A nanobody against a molybdopterin synthase sulfur carrier

A phenylalanine on a strand of the target sat in the middle of this binding site, with loops to one side and a short helix nearby. The target was the molybdopterin synthase sulfur carrier subunit from Chloroflexota, and the binder was a nanobody. All structures and binding effects described here came from computation rather than measurement.

Target sequence: MLVKVKLFATLRKYLPGATLGTAVDFEVQEGSSLLDLFALLNIPAEEVKLTYVNGIYCDPETILNNADEVGIFPPVGGG

Starting nanobody, numbered sequentially along the chain: EVQLVESGGGVVQPGGSLRLSCVASRIPVRDLIIAWYRQTPGNQRDWLATIASGGGTAYADSVKGRFTVSRDNAKNTVYLQMNSLRPEDTALYYCRDLLSGYWGQGTLVTVSS

Modelled complex:
């Protein structure tokens, strides 16, 4: 299944080839969580403060669905 | 523009192993997000595995534990190591850069007894 991921502020360093302000498409296994997505991106969970899925705040254990739009924010903005 | 060329396909017996290569050009592979897919006739391409820029990996349940994706930055190459191959793994295998959407040409893997 495919999810669209946008990283904000200092987290953008984990996608160095991505165009600023654009979401990147990722393939993940059906039933994957936000935590599985962080592991794929090599983002330490402690660097994530907020995650939105389709504009709604979600916990890291949240199970993703096909075509979900994910925004990931760090505790302190920068960048 | 990134360019990708797959190689390493061939004929192998069930239970065998094969390593596929995806050689990138014009952009360092460490800046790409490379995913492997396979396709059988009349079907859509099925996602198998991804290696992201930071080295993190993800696998489809159908290949988890049998296939391993890895990267060699010095050779600008992503590998798909396929172990414990089965006849149902017979397919055309592609690598794709998820940032650009570019597809390689494909390499054929045949698993036959």
């Amino acid at each position: 299944m495919l999810v669209k991921v946008k990283l904000f502020a200092t987290l953008r360093k984990y996608l160095p080839g991505a165009t600023l302000g654009t979401a990147v498409d990722f393939e993940v296994q059906e039933g994957s969580s936000l935590l599985d997505l962080f592991a794929l991106l090599n983002i330490p969970a402690e660097e994530v403060k907020l995650t939105y899925v389709n504009g709604i705040y979600c916990d890291p254990e949240t199970i993703l669905n096909n075509a979900d739009e994910v925004g990931i924010f760090p505790p302190v903005g920068g960048g | 523009e990134v360019q990708l060329v797959e190689s390493g396909g061939g004929v192998v017996q069930p239970g065998g192993s094969l390593r596929l290569s995806c050689v990138a050009s014009r952009i360092p592979v460490r800046d790409l997000i490379i995913a492997w897919y396979r396709q059988t006739p009349g079907n859509q391409r099925d996602w198998l595995a991804t290696i992201a820029s930071g080295g993190g990996t993800a696998y489809a349940d159908s290949v988890k534990g049998r296939f391993t994706v890895s990267r060699d930055n010095a050779k600008n190459t992503v590998y798909l190591q396929m172990n414990s191959l089965r006849p149902e793994d017979t397919a055309l295998y592609y690598c794709r850069d998820l940032l650009s959407g570019y597809w390689g040409q494909g390499t054929l893997v045949t698993v036959s007894s």

That phenylalanine, Phe26, lay against Ile33 in the binder's CDR1. From the framework, Tyr37 hydrogen-bonded to target Glu27, Trp47 covered Glu27 through Gln29, and Asp61 made a backbone hydrogen bond with Gln29. CDR2 gathered around the target's Leu40, while CDR3 reached its Gly17, Ala18 and Val24. Each mutant carried replacements in the binder and was compared with the parent, meaning the best design up to that point.

After Gly56 to Asn in CDR2, the predicted affinity was much lower. The glycine had only grazed Ala39 and Leu40 on the target's helix, and the mutant had no reliable docked position. Glycine may have allowed a close approach or a backbone turn that asparagine could not.

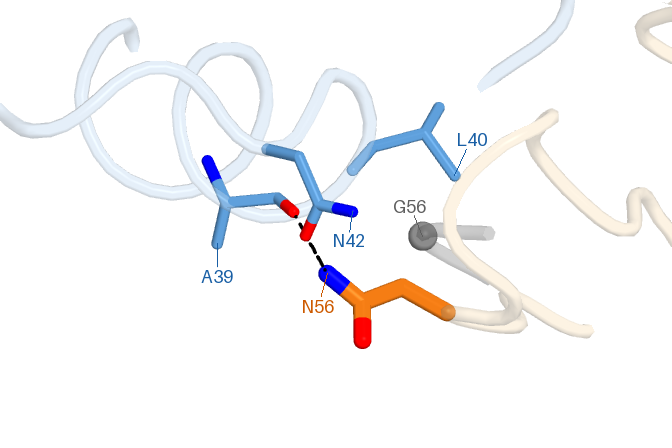
Gly56 to Asn near target Ala39, Leu40 and Asn42, with the old residue in gray, the new in orange and the target in blue. These views use one predicted model apiece and draw its polar contacts as dashes; the text goes by what most predictions agree on, which may be fewer bonds.

With Leu99 to Tyr in CDR3, computed affinity fell far below the parent's. Leucine had rested on target Gly17, Ala18 and Val24, a patch with little polar character. The tyrosine mutant could not be placed with confidence, perhaps because its rigid ring fitted that patch poorly.

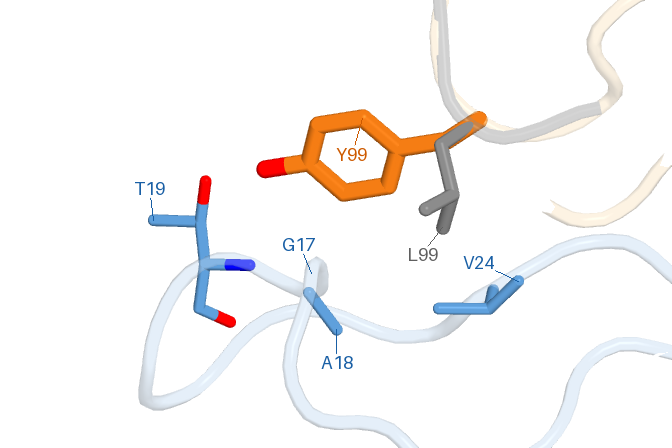
Leu99 to Tyr, overlaid on the parent's pose, with target Gly17, Ala18, Thr19 and Val24.

A mutant combining Thr50 to Ile, Gly54 to Phe and Leu99 to Ile was predicted to underperform the parent badly. In CDR2, Thr50 had touched target Leu40 and Gly54 had made a backbone hydrogen bond with Asn42. No dependable pose emerged, and the loss could not be assigned to any one replacement.

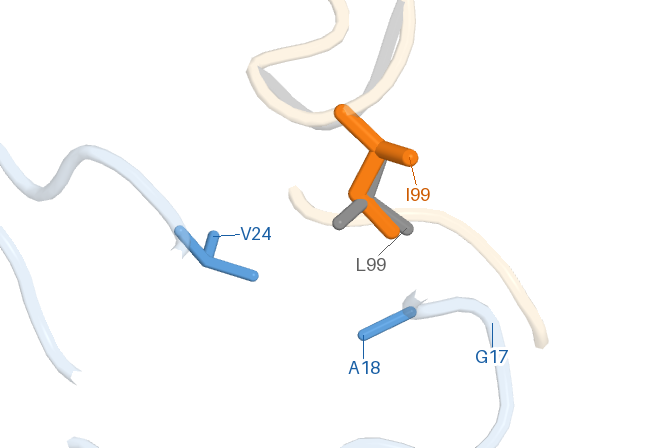
Leu99 to Ile, overlaid on the parent's pose, with target Gly17, Ala18 and Val24.

Asp31 to Ala in CDR1 left the modelled binder much less sticky. The aspartate had merely brushed target Pro16 and Gly17, yet the mutant's placement became uncertain. Such faint contacts did not explain so large a drop.

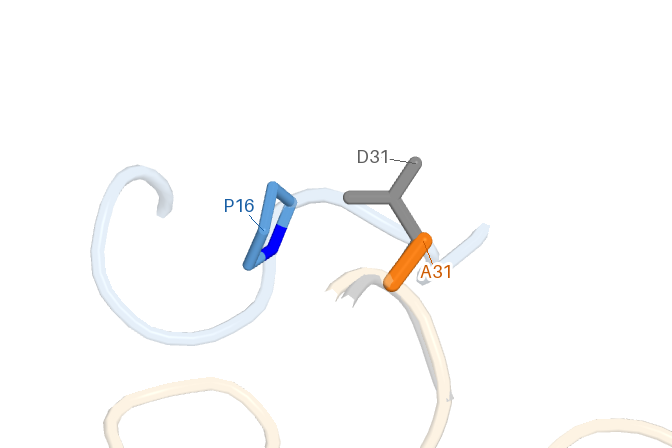
Asp31 to Ala, overlaid on the parent's pose, beside target Pro16.

Adding Ser53 to Ala, Thr57 to Leu and Leu99 to Gln was expected to make binding far weaker. In CDR2, Ser53 had leaned on target Pro16 and Thr57 had skimmed Leu40. The new complex was too uncertain to read. A polar glutamine may have been a poor partner for Ala18 and Val24, but it was not tested alone.

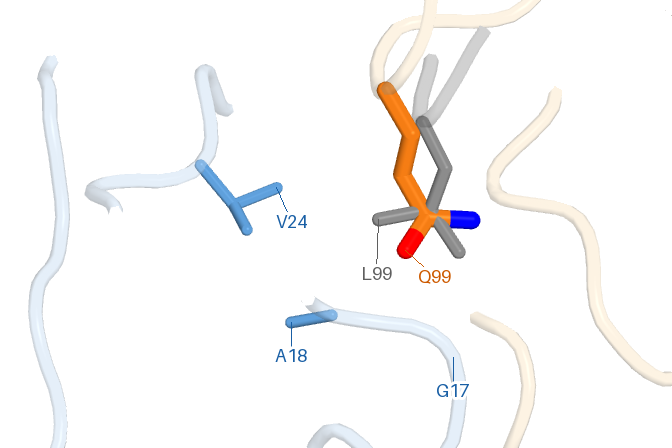
Leu99 to Gln with target Gly17, Ala18 and Val24.

The binder with Gly56 to Ala fell well short of the parent in predicted binding. The light contact with target Ala39 and Leu40 gave way to an unresolved pose. Since a single methyl group was enough, the earlier trouble here probably went beyond asparagine's polarity.

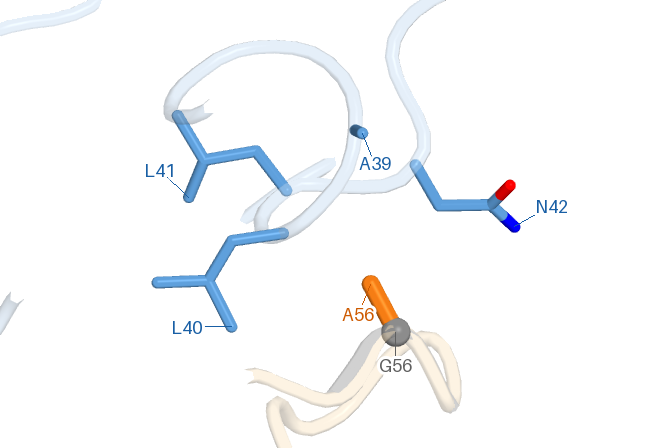
Gly56 to Ala, overlaid on the parent's pose, with target Ala39 through Asn42.

After Ile33 to Phe, Gly54 to Ile and Ala58 to Leu, computed affinity was much lower. The original residues had met target Phe26, Asn42 and Leu40, respectively. All three replacements added bulk where the proteins already touched, so crowding might explain why no convincing complex formed, though no single culprit was isolated.

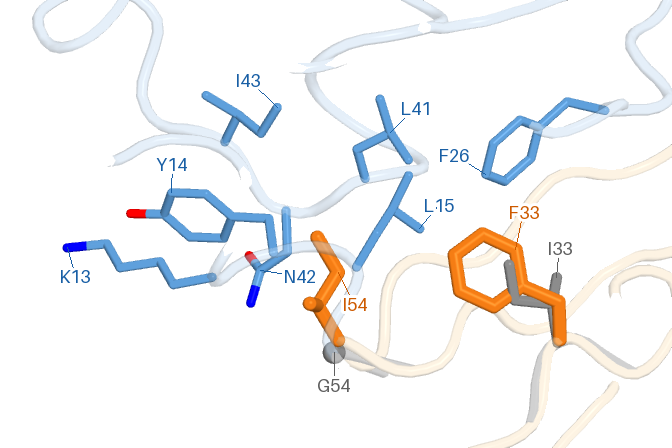
Ile33 to Phe and Gly54 to Ile, overlaid on the parent's pose, with target residues including Tyr14, Leu15, Phe26 and Asn42.

With Gly54 to Ser alone, predicted affinity was diminished. Glycine's hydrogen bond with target Asn42 had involved the backbone, and the serine mutant lacked a trustworthy pose. Even a small side chain may have disfavored the loop shape that suited this spot.

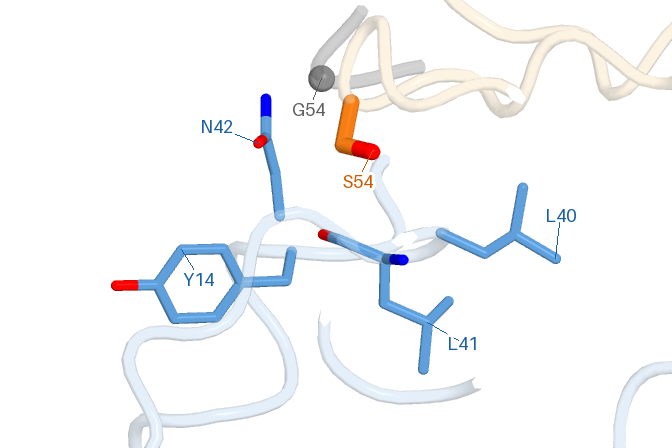
Gly54 to Ser with target Tyr14, Leu40, Leu41 and Asn42.

The Leu99 to Thr mutant underperformed the parent in the calculations, and its docking was uncertain. Threonine is shorter and more polar than leucine, so it plausibly offered less cover for target Gly17, Ala18 and Val24.

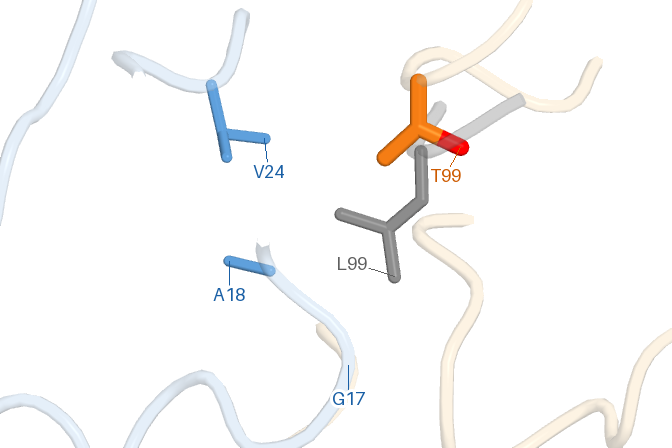
Leu99 to Thr with target Gly17, Ala18 and Val24.

Ser53 to Pro made the modelled binder much stickier. Serine had contacted only target Pro16, whereas proline lay against both Leu15 and Pro16. Elsewhere, binder Thr50 gained a hydrogen bond to the backbone of target Glu27. The nonpolar ring likely suited these two nonpolar loop residues, and it may also have steadied CDR2. This mutant became the parent.

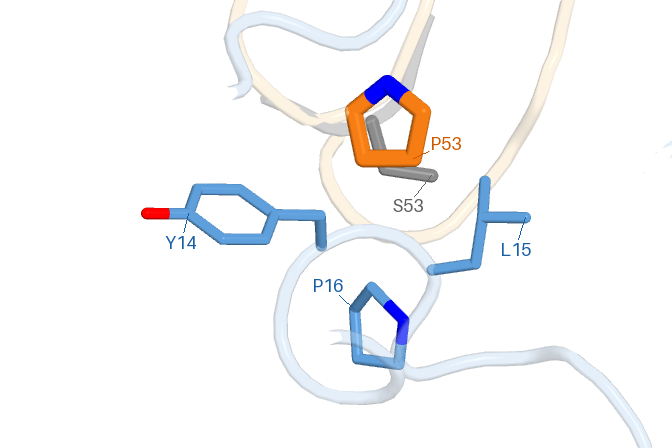
Ser53 to Pro with target Tyr14, Leu15 and Pro16.

Adding Thr50 to Lys was expected to weaken binding greatly. It removed the threonine that had just gained a bond to the target's Glu27 backbone, and no credible pose remained. The nearby glutamate might have seemed a natural partner for lysine, but a long, charged chain probably fitted badly between the strand and Leu40.

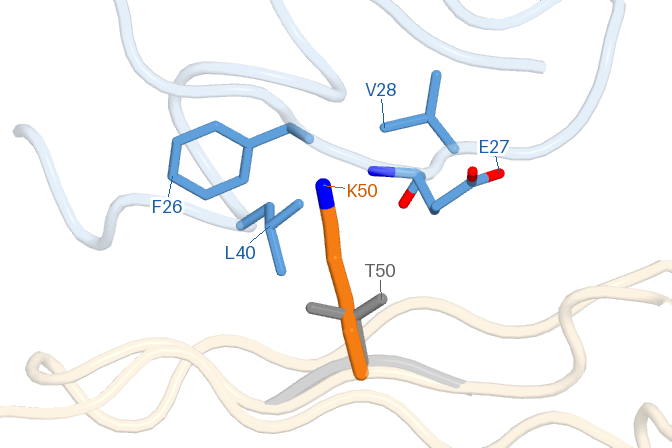
Thr50 to Lys, overlaid on the parent's pose, with target Phe26, Glu27, Val28 and Leu40.

The binder with Ile33 to Tyr, Gly56 to Met and Ala58 to Trp trailed far behind the parent in predicted affinity. In this parent, Ile33 touched target Leu15 as well as Phe26, Gly56 grazed the helix, and Ala58 sat on Leu40. The mutant found no settled position. Altering Gly56 had been costly by itself, so the two aromatics could not be judged separately.

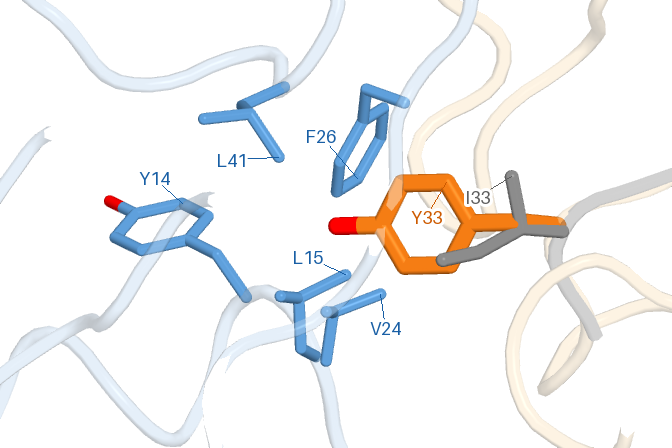
Ile33 to Tyr, overlaid on the parent's pose, with target residues including Leu15, Val24 and Phe26.

After Gly54 to Asn, the computed affinity was lower. Glycine made only faint contact with target Asn42 in this parent, while asparagine pressed against Tyr14 and Asn42 and made a backbone hydrogen bond with the latter. Binder Thr50 also regained contact with target Leu40, but Tyr37 lost its hydrogen bond to Glu27. The local gains may have come at the price of a poorer fit along the strand.

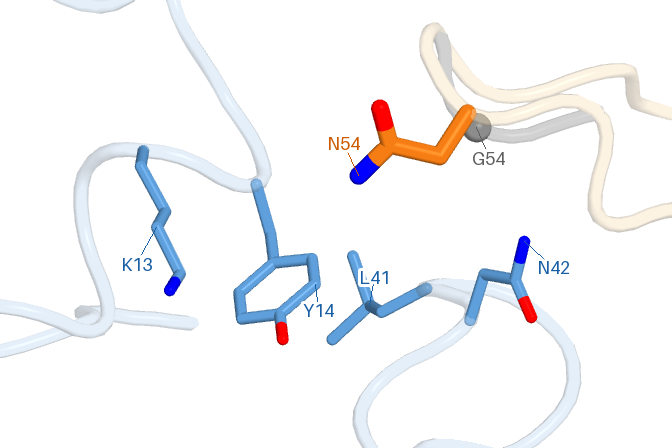
Gly54 to Asn with target Lys13, Tyr14, Leu41 and Asn42.

When Gly56 to Asn was tried on the Pro53 parent, predicted affinity dropped steeply. Once more, a slight touch on target Ala39 and Leu40 gave way to an unreliable pose. The proline had evidently not made this position more tolerant.

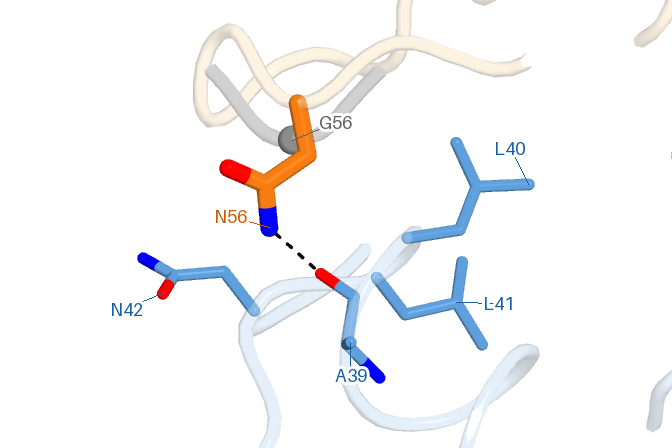
Gly56 to Asn with target Ala39 through Asn42.

The Gly56 to Tyr mutant performed far below the parent in the model and could not be confidently seated on the target. Small, polar and aromatic side chains had now all fared poorly beside Ala39 and Leu40, suggesting a need for glycine's minimal size or backbone freedom.

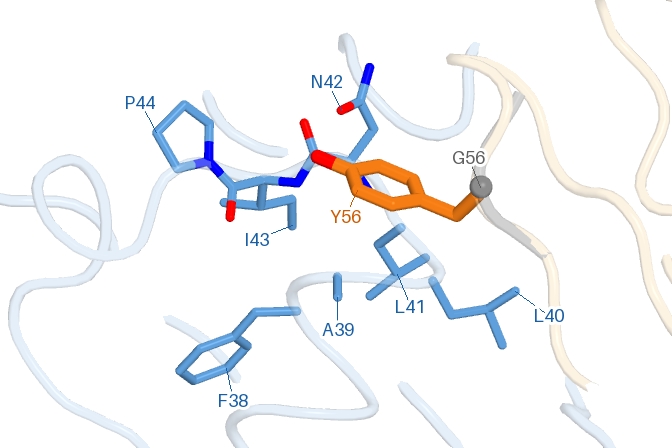
Gly56 to Tyr, overlaid on the parent's pose, with target Phe38 through Pro44.

Together, Asp31 to Met, Ile33 to Val and Leu99 to Ile made the binder stickier in the prediction. Aspartate had rested on target Pro16 in this parent, and methionine extended that contact to Gly17. Valine kept Phe26 but gave up Leu15, while isoleucine kept Gly17 and Val24 but gave up Ala18. A flexible, uncharged methionine may have suited the loop, though no replacement could be credited alone. Ile99 had also appeared in an earlier losing combination, a reminder that one replacement cannot be judged by its group. All three were carried forward.

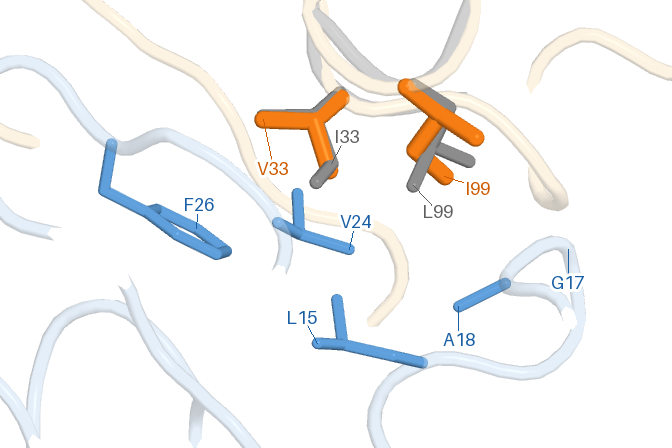
Leu99 to Ile and Ile33 to Val with target Leu15, Gly17, Ala18, Val24 and Phe26.

Adding Leu98 to Met in CDR3 was expected to make binding tighter. Leucine had lain against target Phe26, whereas methionine lay against neighboring Asp25, and binder Thr50 lost its hydrogen bond to the Glu27 backbone. The unbranched chain may have settled more easily along the strand, but the contacts did not clearly explain the gain. This replacement was kept.

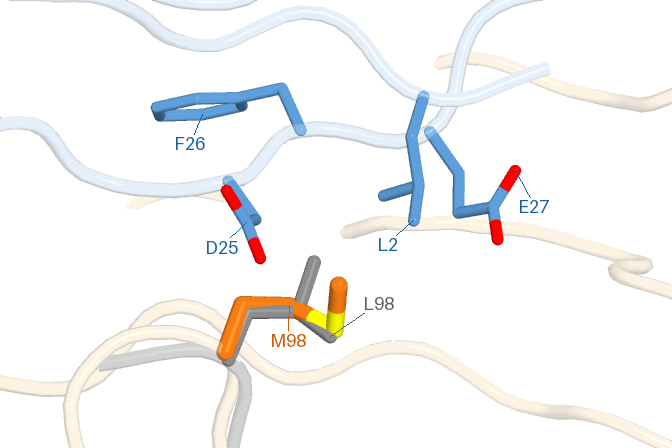
Leu98 to Met with target Leu2, Asp25, Phe26 and Glu27.

The best design overall therefore carried Met31, Val33, Pro53, Met98 and Ile99. It had a confidently modelled interface and was predicted to bind far better than the starting nanobody.

Final sequence: EVQLVESGGGVVQPGGSLRLSCVASRIPVRMLVIAWYRQTPGNQRDWLATIAPGGGTAYADSVKGRFTVSRDNAKNTVYLQMNSLRPEDTALYYCRDMISGYWGQGTLVTVSS

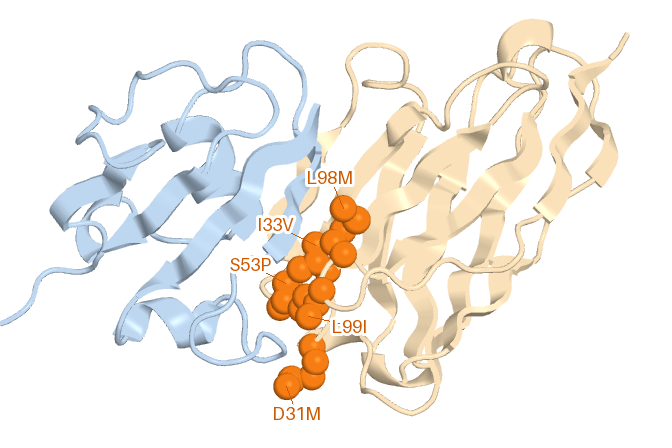
The final complex, with the target in pale blue, the binder in pale orange and the side chains that differ from the start as orange spheres.

For this target, the predictions favored modest nonpolar side chains on the loop and strand: above all proline at binder position 53 against Leu15 and Pro16, along with methionine at 98 beside Asp25. As a group, they also favored methionine at 31 on Pro16 and Gly17, valine at 33 on Phe26, and isoleucine at 99 on Gly17 and Val24. The binder's Tyr37, Trp47 and Asp61 held the target's Glu27 to Gln29 stretch in both the starting and final models, although they were never varied.

Near the target's Leu40 and Asn42, the predictions favored a compact CDR2, with glycine at 54 and 56 and the small Ala52 and Ala58 left in place. They disfavored any tested side chain at either glycine, lysine at 50, alanine at 31, tyrosine or threonine at 99, and combinations that added bulk at both 33 and 58.